Engineer: The target is a MarR family transcriptional regulator from Acetobacteraceae, possibly a single domain of it.

Target sequence: MSGLRVPRDAPGQAHLYLREEQIRQTYEAMLLAWRELGATCEPLQREYGLGAAHHRVLFLVSTHQGLTMSDLLRRLNITKQSLNRVLQDLMARGLLEQRADRHDRRLKRLHLTVQGGAIEEELFASLRDRMTSAYRAAGGQAVEGFRRVLATLQGEETSS

Starting minibinder: NELEKIKRQAASAFRYFYRRADEIEERLEEDPDDEVAKKEMKELKKVFKKAVKKYRKQLKEALQ

Backbone model:
């Protein structure tokens, strides 16, 4: 290799996390981690006759009492038809209810019933145990980095 | 272990019931004739009794 050759770039991937292979591995890790969280909840979901979509609605309404249909659509990124089917099923089971907004009675806000809240708490307890175990094993700096990456990914999806 | 997991889950459920009861009691203090709050408290007591039964059963099974 004489000085007549154009040098190849120094490893332009001094940041290992930016290499194609690492990005692909991280994306797969996210898919598998999501699968493991779902598997954690699946036995109890089956016990209550609830699907994953029902659980996600219960979780969001528990976390954000008074969400509207539009709020849920934005957070779930599913069709209105699909969400309506899940909401009707949850209401028929007595787990979810609509209340008119105090200031605009045409606006319906979603709340968990007492039974719906109790079921959601039981479902979330399993997730809490799994996530807490992972956080303790990974450590606080890893958790902070993980949350930062997640927040950045969510911001890219909220444009328009 | 299994027993400790069941205890943690029971504690989490009881915290939910406590929080919910406090919220309903606050509404009844503001309006003692709040029929919705009265109905919710009756439902809370019923759901709580079912939860206690469920966790007792799980604890018995874990202790065998």
């Amino acid at each position: 290799m004489s000085g007549l050759r154009v040098p190849r770039d120094a490893p332009g991937q001094a940041h290992l996390y930016l290499r194609e292979e690492q990005i692909r591995q991280t994306y797969e890790a996210m898919l598998l981690a999501w699968r493991e969280l779902g598997a954690t909840c699946e036995p109890l979901q089956r016990e209550y006759g609830l699907g994953a979509a029902h659980h996600r609605v219960l979780f969001l309404v528990s976390t954000h009492q008074g969400l509207t249909m539009s709020d849920l659509l934005r957070r779930l990124n599913i069709t209105k038809q699909s969400l309506n089917r899940v909401l009707q099923d949850l209401m028929a089971r007595g787990l979810l209810e609509q209340r008119a907004d105090r200031h605009d009675r045409r606006l319906k806000r979603l709340h968990l019933t007492v039974q719906g809240g109790a079921i959601e708490e039981e479902l979330f307890a399993s997730l809490r145990d799994r996530m807490t175990s992972a956080y303790r094993a990974a450590g606080g700096q890893a958790v902070e980095g993980f949350r930062r990456v997640l927040a950045t990914l969510q911001g890219e999806e909220t444009s328009s | 272990n299994e027993l400790e997991k069941i205890k943690r889950q029971a504690a989490s459920a009881f915290r939910y019931f406590y929080r919910r009861a406090d919220e309903i009691e606050e509404r009844l203090e503001e309006d003692p004739d709040d029929e919705v709050a009265k109905k919710e408290m009756k439902e809370l007591k019923k759901v709580f009794k079912k939860a206690v039964k469920k966790y007792r059963k799980q604890l018995k099974e874990a202790l065998q």

Analyst: Every structure and binding effect discussed here is a prediction, and none has been measured.

Engineer: The first candidate carries K5H in the binder's first helix, with E43K and Y55A in its second. How does it compare with the starting design, our initial reference?

Analyst: K5 has no regular partner, E43 rests against target V114, and Y55 grazes target E122. The candidate comes out far behind in the prediction. It cannot be placed reliably on the target, so there are no new contacts to interpret.

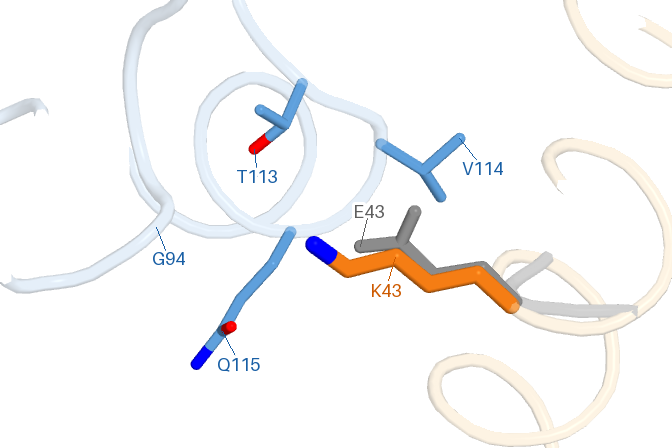
E43K overlaid on the reference pose near target T113, V114 and Q115, with the old side chain gray, the new one orange and target residues blue. Here and below, any dashes link polar atoms that lie close in one sampled model; the description keeps to bonds found in a majority of the models.

Engineer: What about R20W alone, in the first helix?

Analyst: R20 lies against target V114, close to the like charge of target R99. Tryptophan ranks far lower, with no dependable binding pose. Removing the repulsion might seem attractive, but a large, rigid ring may not fit where a flexible chain does.

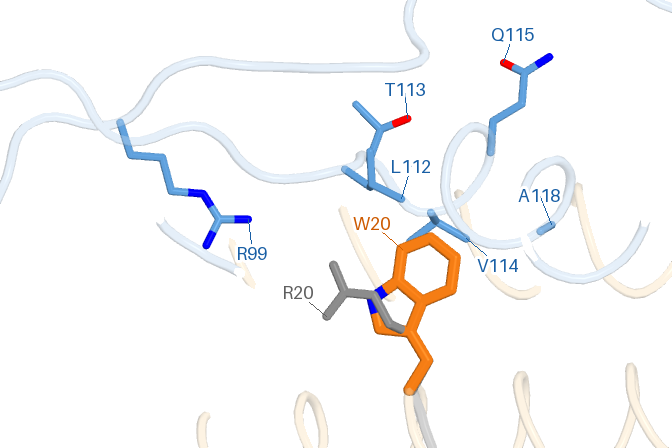
R20W overlaid on the reference pose, with target R99, L112 and V114.

Engineer: And E43M with Y55S?

Analyst: These replace the glutamate against target V114 and the tyrosine near target E122. The pair is expected to hurt badly, and the binder's placement becomes uncertain. As in the first candidate, both positions change together, so either could be responsible.

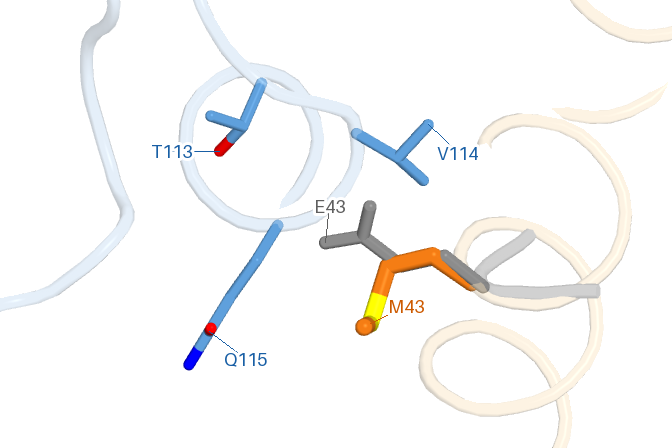
E43M overlaid on the reference pose beside target T113, V114 and Q115.

Engineer: Next come K5P, R8H and Y55F.

Analyst: K5 is free of the target, R8 forms a salt bridge with target D129, and Y55 brushes target E122. This candidate ranks lower, again without a trustworthy pose. Proline can disrupt a helix, histidine is a poor replacement for arginine's charge, and phenylalanine lacks the hydroxyl; any of these might contribute.

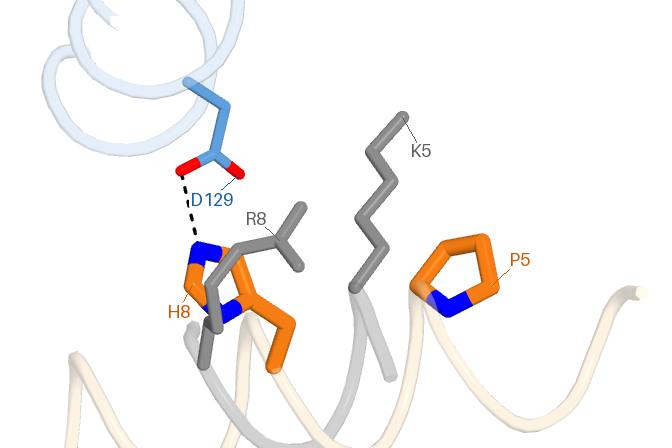
R8H and K5P, shown with target D129.

Engineer: How do A13V and V36L fare, one in each helix?

Analyst: Neither original residue makes a lasting contact with the target. The pair comes out ahead in the prediction and becomes the reference. V13 now nestles against target E122, L36 leans on target R99, and binder Q9 gains a hydrogen bond to the backbone of target E122. Charged side chains have hydrocarbon stems, and slightly larger nonpolar residues probably cover them better, though the two substitutions' shares are unknown.

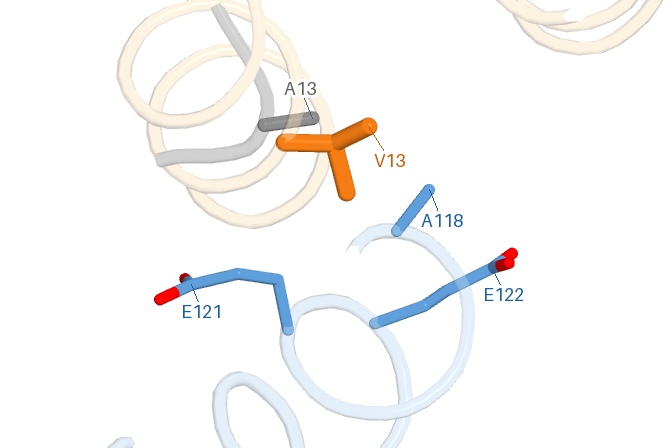
A13V beside target A118, E121 and E122.

Engineer: From there, what happens with R8L and E43N?

Analyst: R8 pairs with target D129, while E43 sits against target V114 and, in this reference, hydrogen-bonds to the backbone of target Q115. The candidate ranks far lower. L8 finds no stable partner, and the shorter N43 only skims target V114. Losing contacts on both helices at once is a plausible cause.

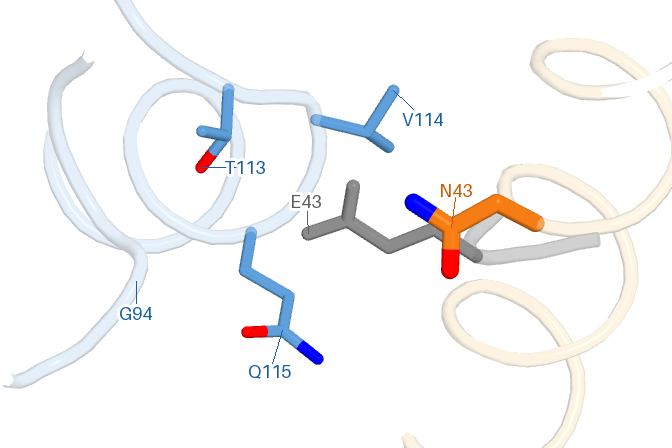
E43N with target T113, V114 and Q115.

Engineer: Suppose position 13 goes back, V13A, together with R19M.

Analyst: V13 contacts target E122, and R19, also in the first helix, makes a salt bridge with target E121. The combination is expected to hurt. A13 just reaches target E121, M19 is disengaged, and the hydrogen bonds from binder Q9 and Y55 to target E122 disappear. The binder seems to loosen around both glutamates, through either substitution or both.

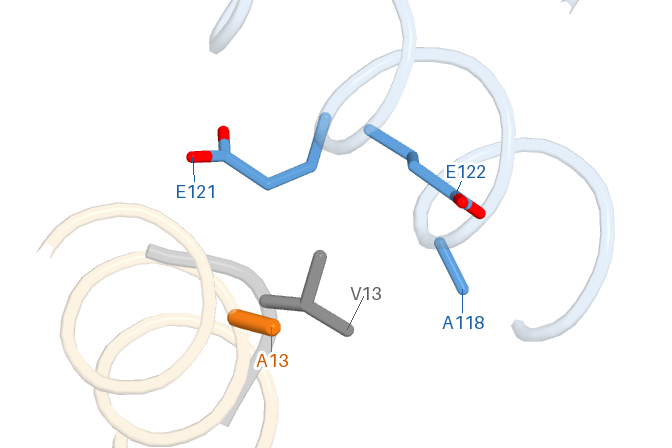
V13A near target A118, E121 and E122.

Engineer: What does S12P do?

Analyst: S12 hydrogen-bonds to target E121 and R128. Proline ranks about level, and the reference stays. P12 rests against target R128, while the serine's bonds go, as does the one from binder Q9 to the backbone of target E122. The hydroxyl appears dispensable, or the new packing offsets its loss.

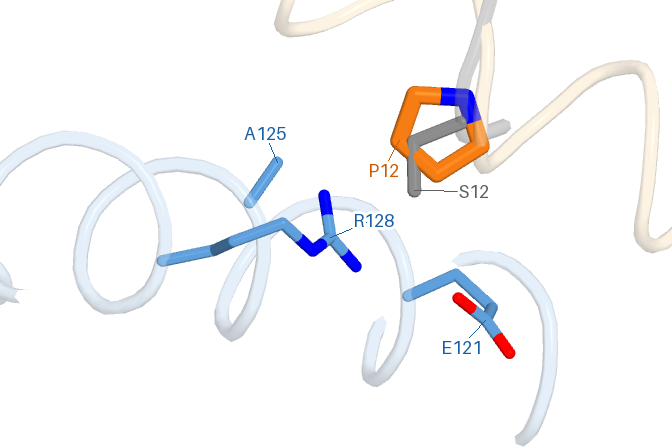
S12P with target E121, A125 and R128.

Engineer: And K39R, in the second helix?

Analyst: K39 makes only glancing contact with target E97. Arginine comes out ahead in the prediction and is carried forward. R39 forms a salt bridge with that glutamate, on a strand of the target. The charge is unchanged, so the gain likely comes from arginine's longer reach and its broad tip, which suits a carboxylate.

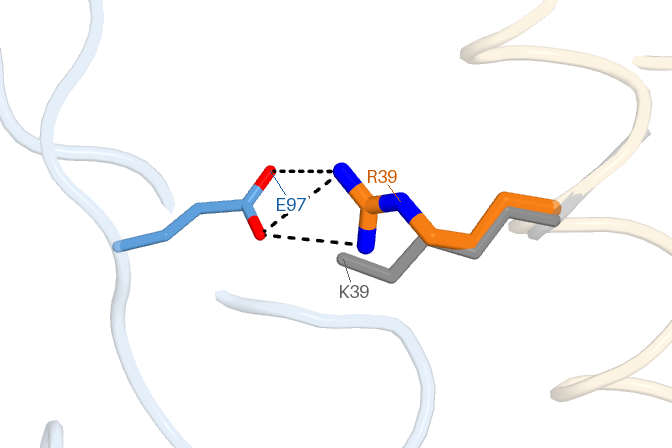
K39R and target E97.

Engineer: The next candidate combines Q9H, V13H and E43A.

Analyst: Q9 lies against target E122 and A125 and bonds to the former's backbone. V13 also touches target E122, and E43 engages target V114 and Q115. The set ranks lower. H9 keeps target A125 and bonds to target D129; H13 bonds to the backbone of target A118 and contacts target E121 and E122. However, A43 hardly reaches target V114, and binder R39 and Y55 lose their links to target E97 and E122. Losses along the second helix may outweigh the new bonds.

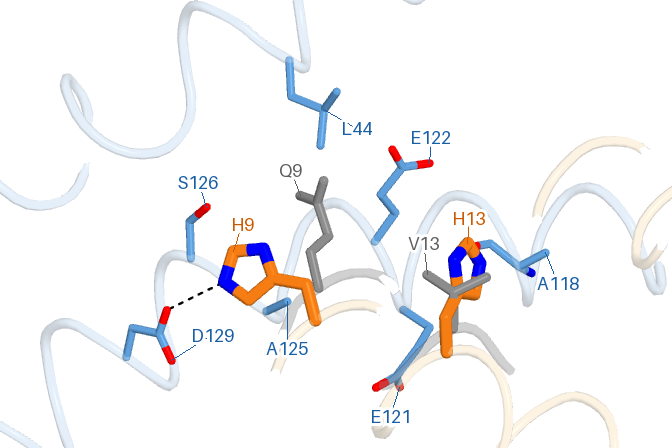
Q9H and V13H among target A118, E121, E122, A125 and D129.

Engineer: What about S12R, R20L and V47Q?

Analyst: S12 bonds to target E121 and R128, R20 meets target V114 near target R99, and binder V47 sits against target Q115. Together they are expected to hurt severely, and no reliable pose emerges. An arginine at 12 could crowd and repel target R128, but the other substitutions are suspects too.

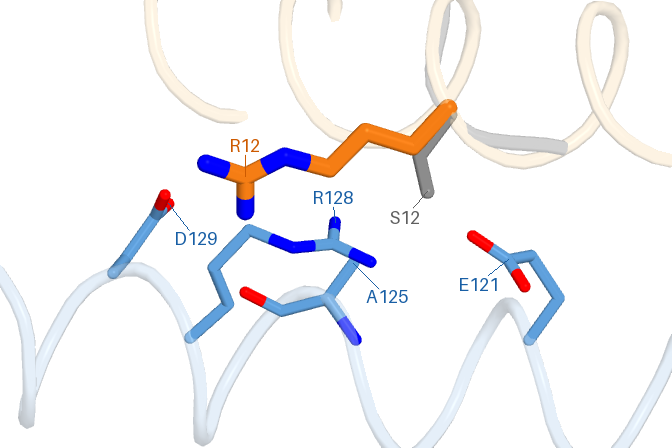
S12R overlaid on the reference pose, with target E121, A125, R128 and D129.

Engineer: And Q9R with R20A?

Analyst: Q9 contacts target E122 and A125, and R20 covers target V114. This one falls behind in the prediction. R9 stretches along target L44, E122 and A125 without the backbone hydrogen bond, and A20 drops out of the interface. Lost packing at 20 may matter, but it is not isolated.

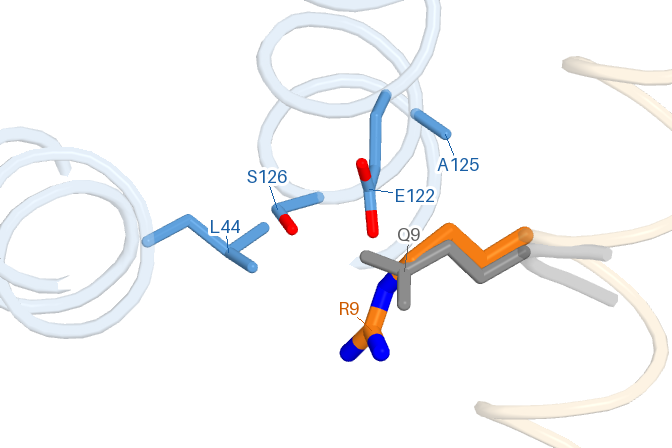
Q9R with target L44, E122, A125 and S126.

Engineer: How about R8I, Q9Y and L36W?

Analyst: R8 has its salt bridge to target D129, Q9 its backbone bond to target E122, and L36 its contact with target R99. The candidate ranks lower. I8 scarcely meets target D129, Y9 lies against target A125 and S126, and W36 keeps target R99 while bonding to target E97. Binder V47 gains target V114, but binder E43 loses its bond to target Q115. The bulky rings may shift the binder, though these mixed changes give no clear explanation.

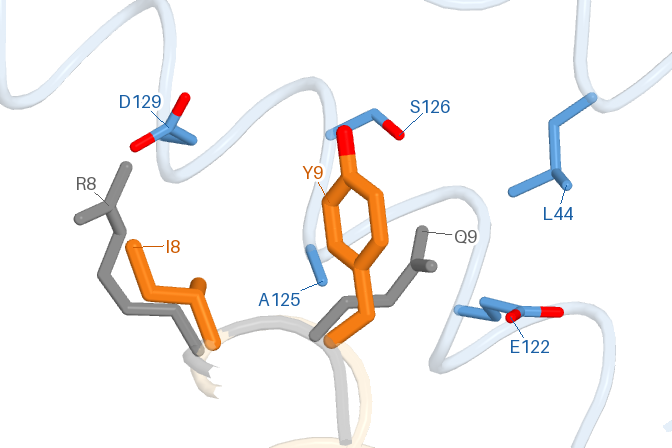
Q9Y and R8I near target E122, A125, S126 and D129.

Engineer: What does V13R do on its own?

Analyst: V13 is tucked against target E122, with target E121 nearby. Arginine comes out far behind in the prediction, leaving the pose undetermined. Despite the neighbouring negative charges, the space probably suits a compact residue better than a long, charged one.

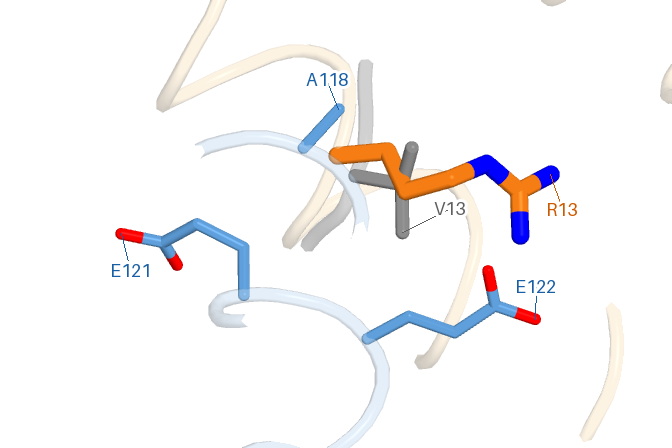
V13R beside target A118, E121 and E122.

Engineer: Now R8I, Q9R and S12A together.

Analyst: All three originals make polar contacts: R8 with target D129, Q9 with the backbone of target E122, and S12 with target E121 and R128. The trio ranks higher and becomes the reference. I8 settles against target A125 and D129, R9 lies along target E122 and forms a salt bridge with it, and A12 lightly touches target E121, A125 and R128. A small residue at 12 may let the helix seat more snugly. R8I and Q9R each appeared in a lower-ranked candidate, so context seems to matter and the credit belongs to the set.

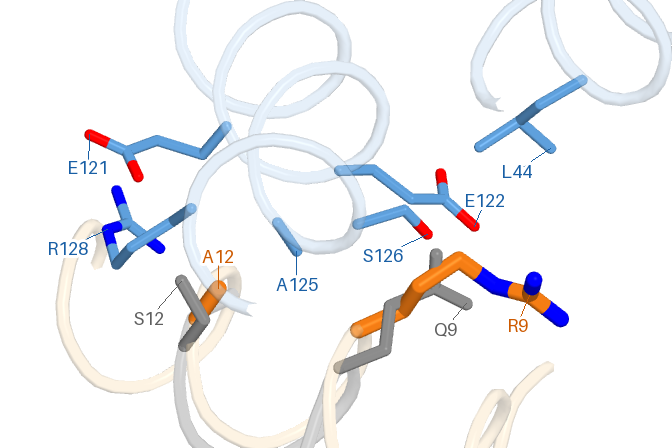
Q9R and S12A with target E121, E122, A125 and R128.

Engineer: What about Y18K, in the first helix?

Analyst: Y18 has no persistent target contact. The prediction is essentially unchanged, so the substitution is not kept. K18 has no partner either, which probably explains the tolerance.

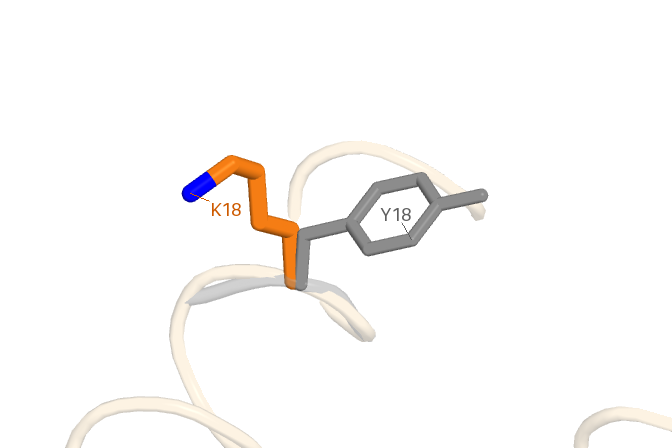
Y18K, with no target residue close enough to draw.

Engineer: And Y18K with M41L and Q58K, both in the second helix?

Analyst: Y18 and M41 stay clear of the target, while Q58 brushes target E47. The candidate ranks about even, and the reference holds. K18 and L41 remain uninvolved, K58 forms a salt bridge with target E47, and binder Y55 gains packing against target E122. The added contacts bring no evident predicted benefit.

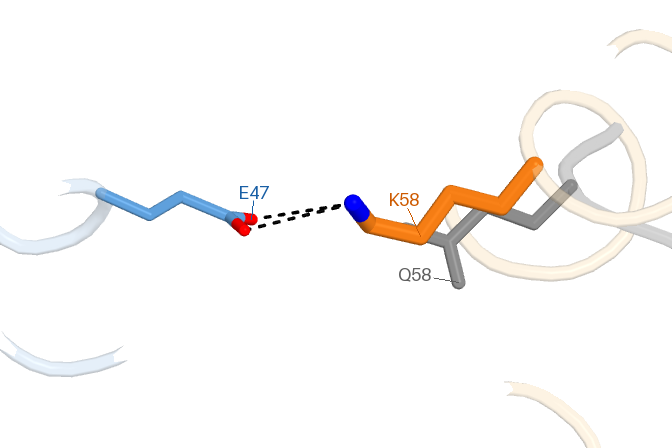
Q58K and target E47.

Engineer: What if Q58K comes with E29K instead?

Analyst: E29, in the first helix, has no target partner, and Q58 just reaches target E47. The pair is expected neither to help nor to hurt, and is left out. K29 stays free, and K58 again bridges to target E47. At the edge of the interface, water may compete well enough to make that bridge worth little.

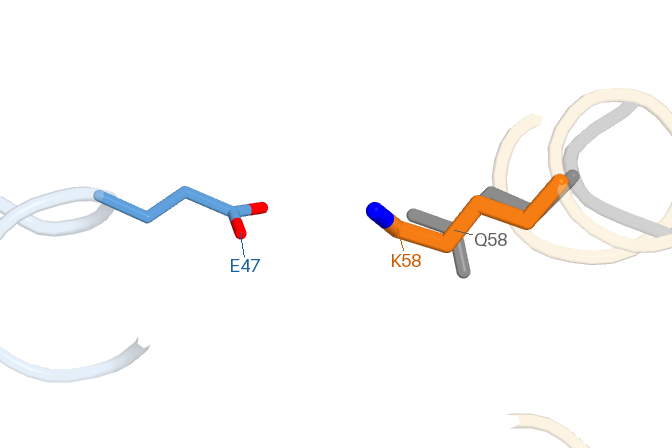
Q58K beside target E47, in the candidate that also carries E29K.

Engineer: And R20K?

Analyst: In this reference, R20 only grazes target V114. Lysine ranks much the same, so arginine stays. K20 makes the same light contact, suggesting that either long, flexible, positive side chain will serve.

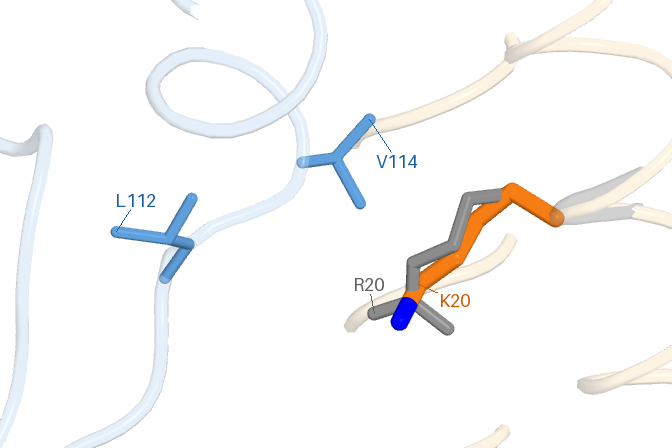
R20K near target L112 and V114.

Engineer: Which design is best overall?

Analyst: The current reference, carrying R8I, Q9R, S12A, A13V, V36L and K39R. It ranks far higher than the start, and its predicted interface is confident.

Final sequence: NELEKIKIRAAAVFRYFYRRADEIEERLEEDPDDELAKREMKELKKVFKKAVKKYRKQLKEALQ

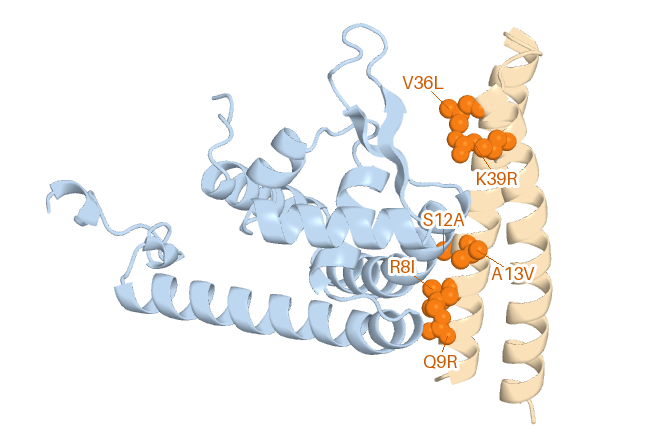
The final complex, with the target pale blue, the binder pale orange and side chains that differ from the start as orange spheres.

Engineer: So what does this target want from a binder?

Analyst: The predictions favor nonpolar cover along the target helix from V114 to D129, with well-placed positive charges. On the binder's first helix, that means isoleucine at 8 against target A125 and D129, a small residue at 12, valine at 13 against target E122, and arginines at 9 and 19 for target E122 and E121. Binder Y16 and F17 cover target A118, with Y16 also bonding to the backbone of target V114, though neither is varied here.

On the second helix, the predictions favor leucine at 36 against target R99 and arginine at 39 for target E97. Binder E43 bonds to the backbone of target V114 and Q115, and binder Y55 to target E122; every candidate replacing either ranks lower, always alongside other substitutions. Also unvaried are binder E40, paired with target R99, binder L44, against target V114, and binder K54, reaching target Y48 and E122.

The clearest things to avoid are arginine at 13 and tryptophan at 20, where arginine or lysine fits. Substitutions away from the interface, or an extra salt bridge to target E47, are expected to add little.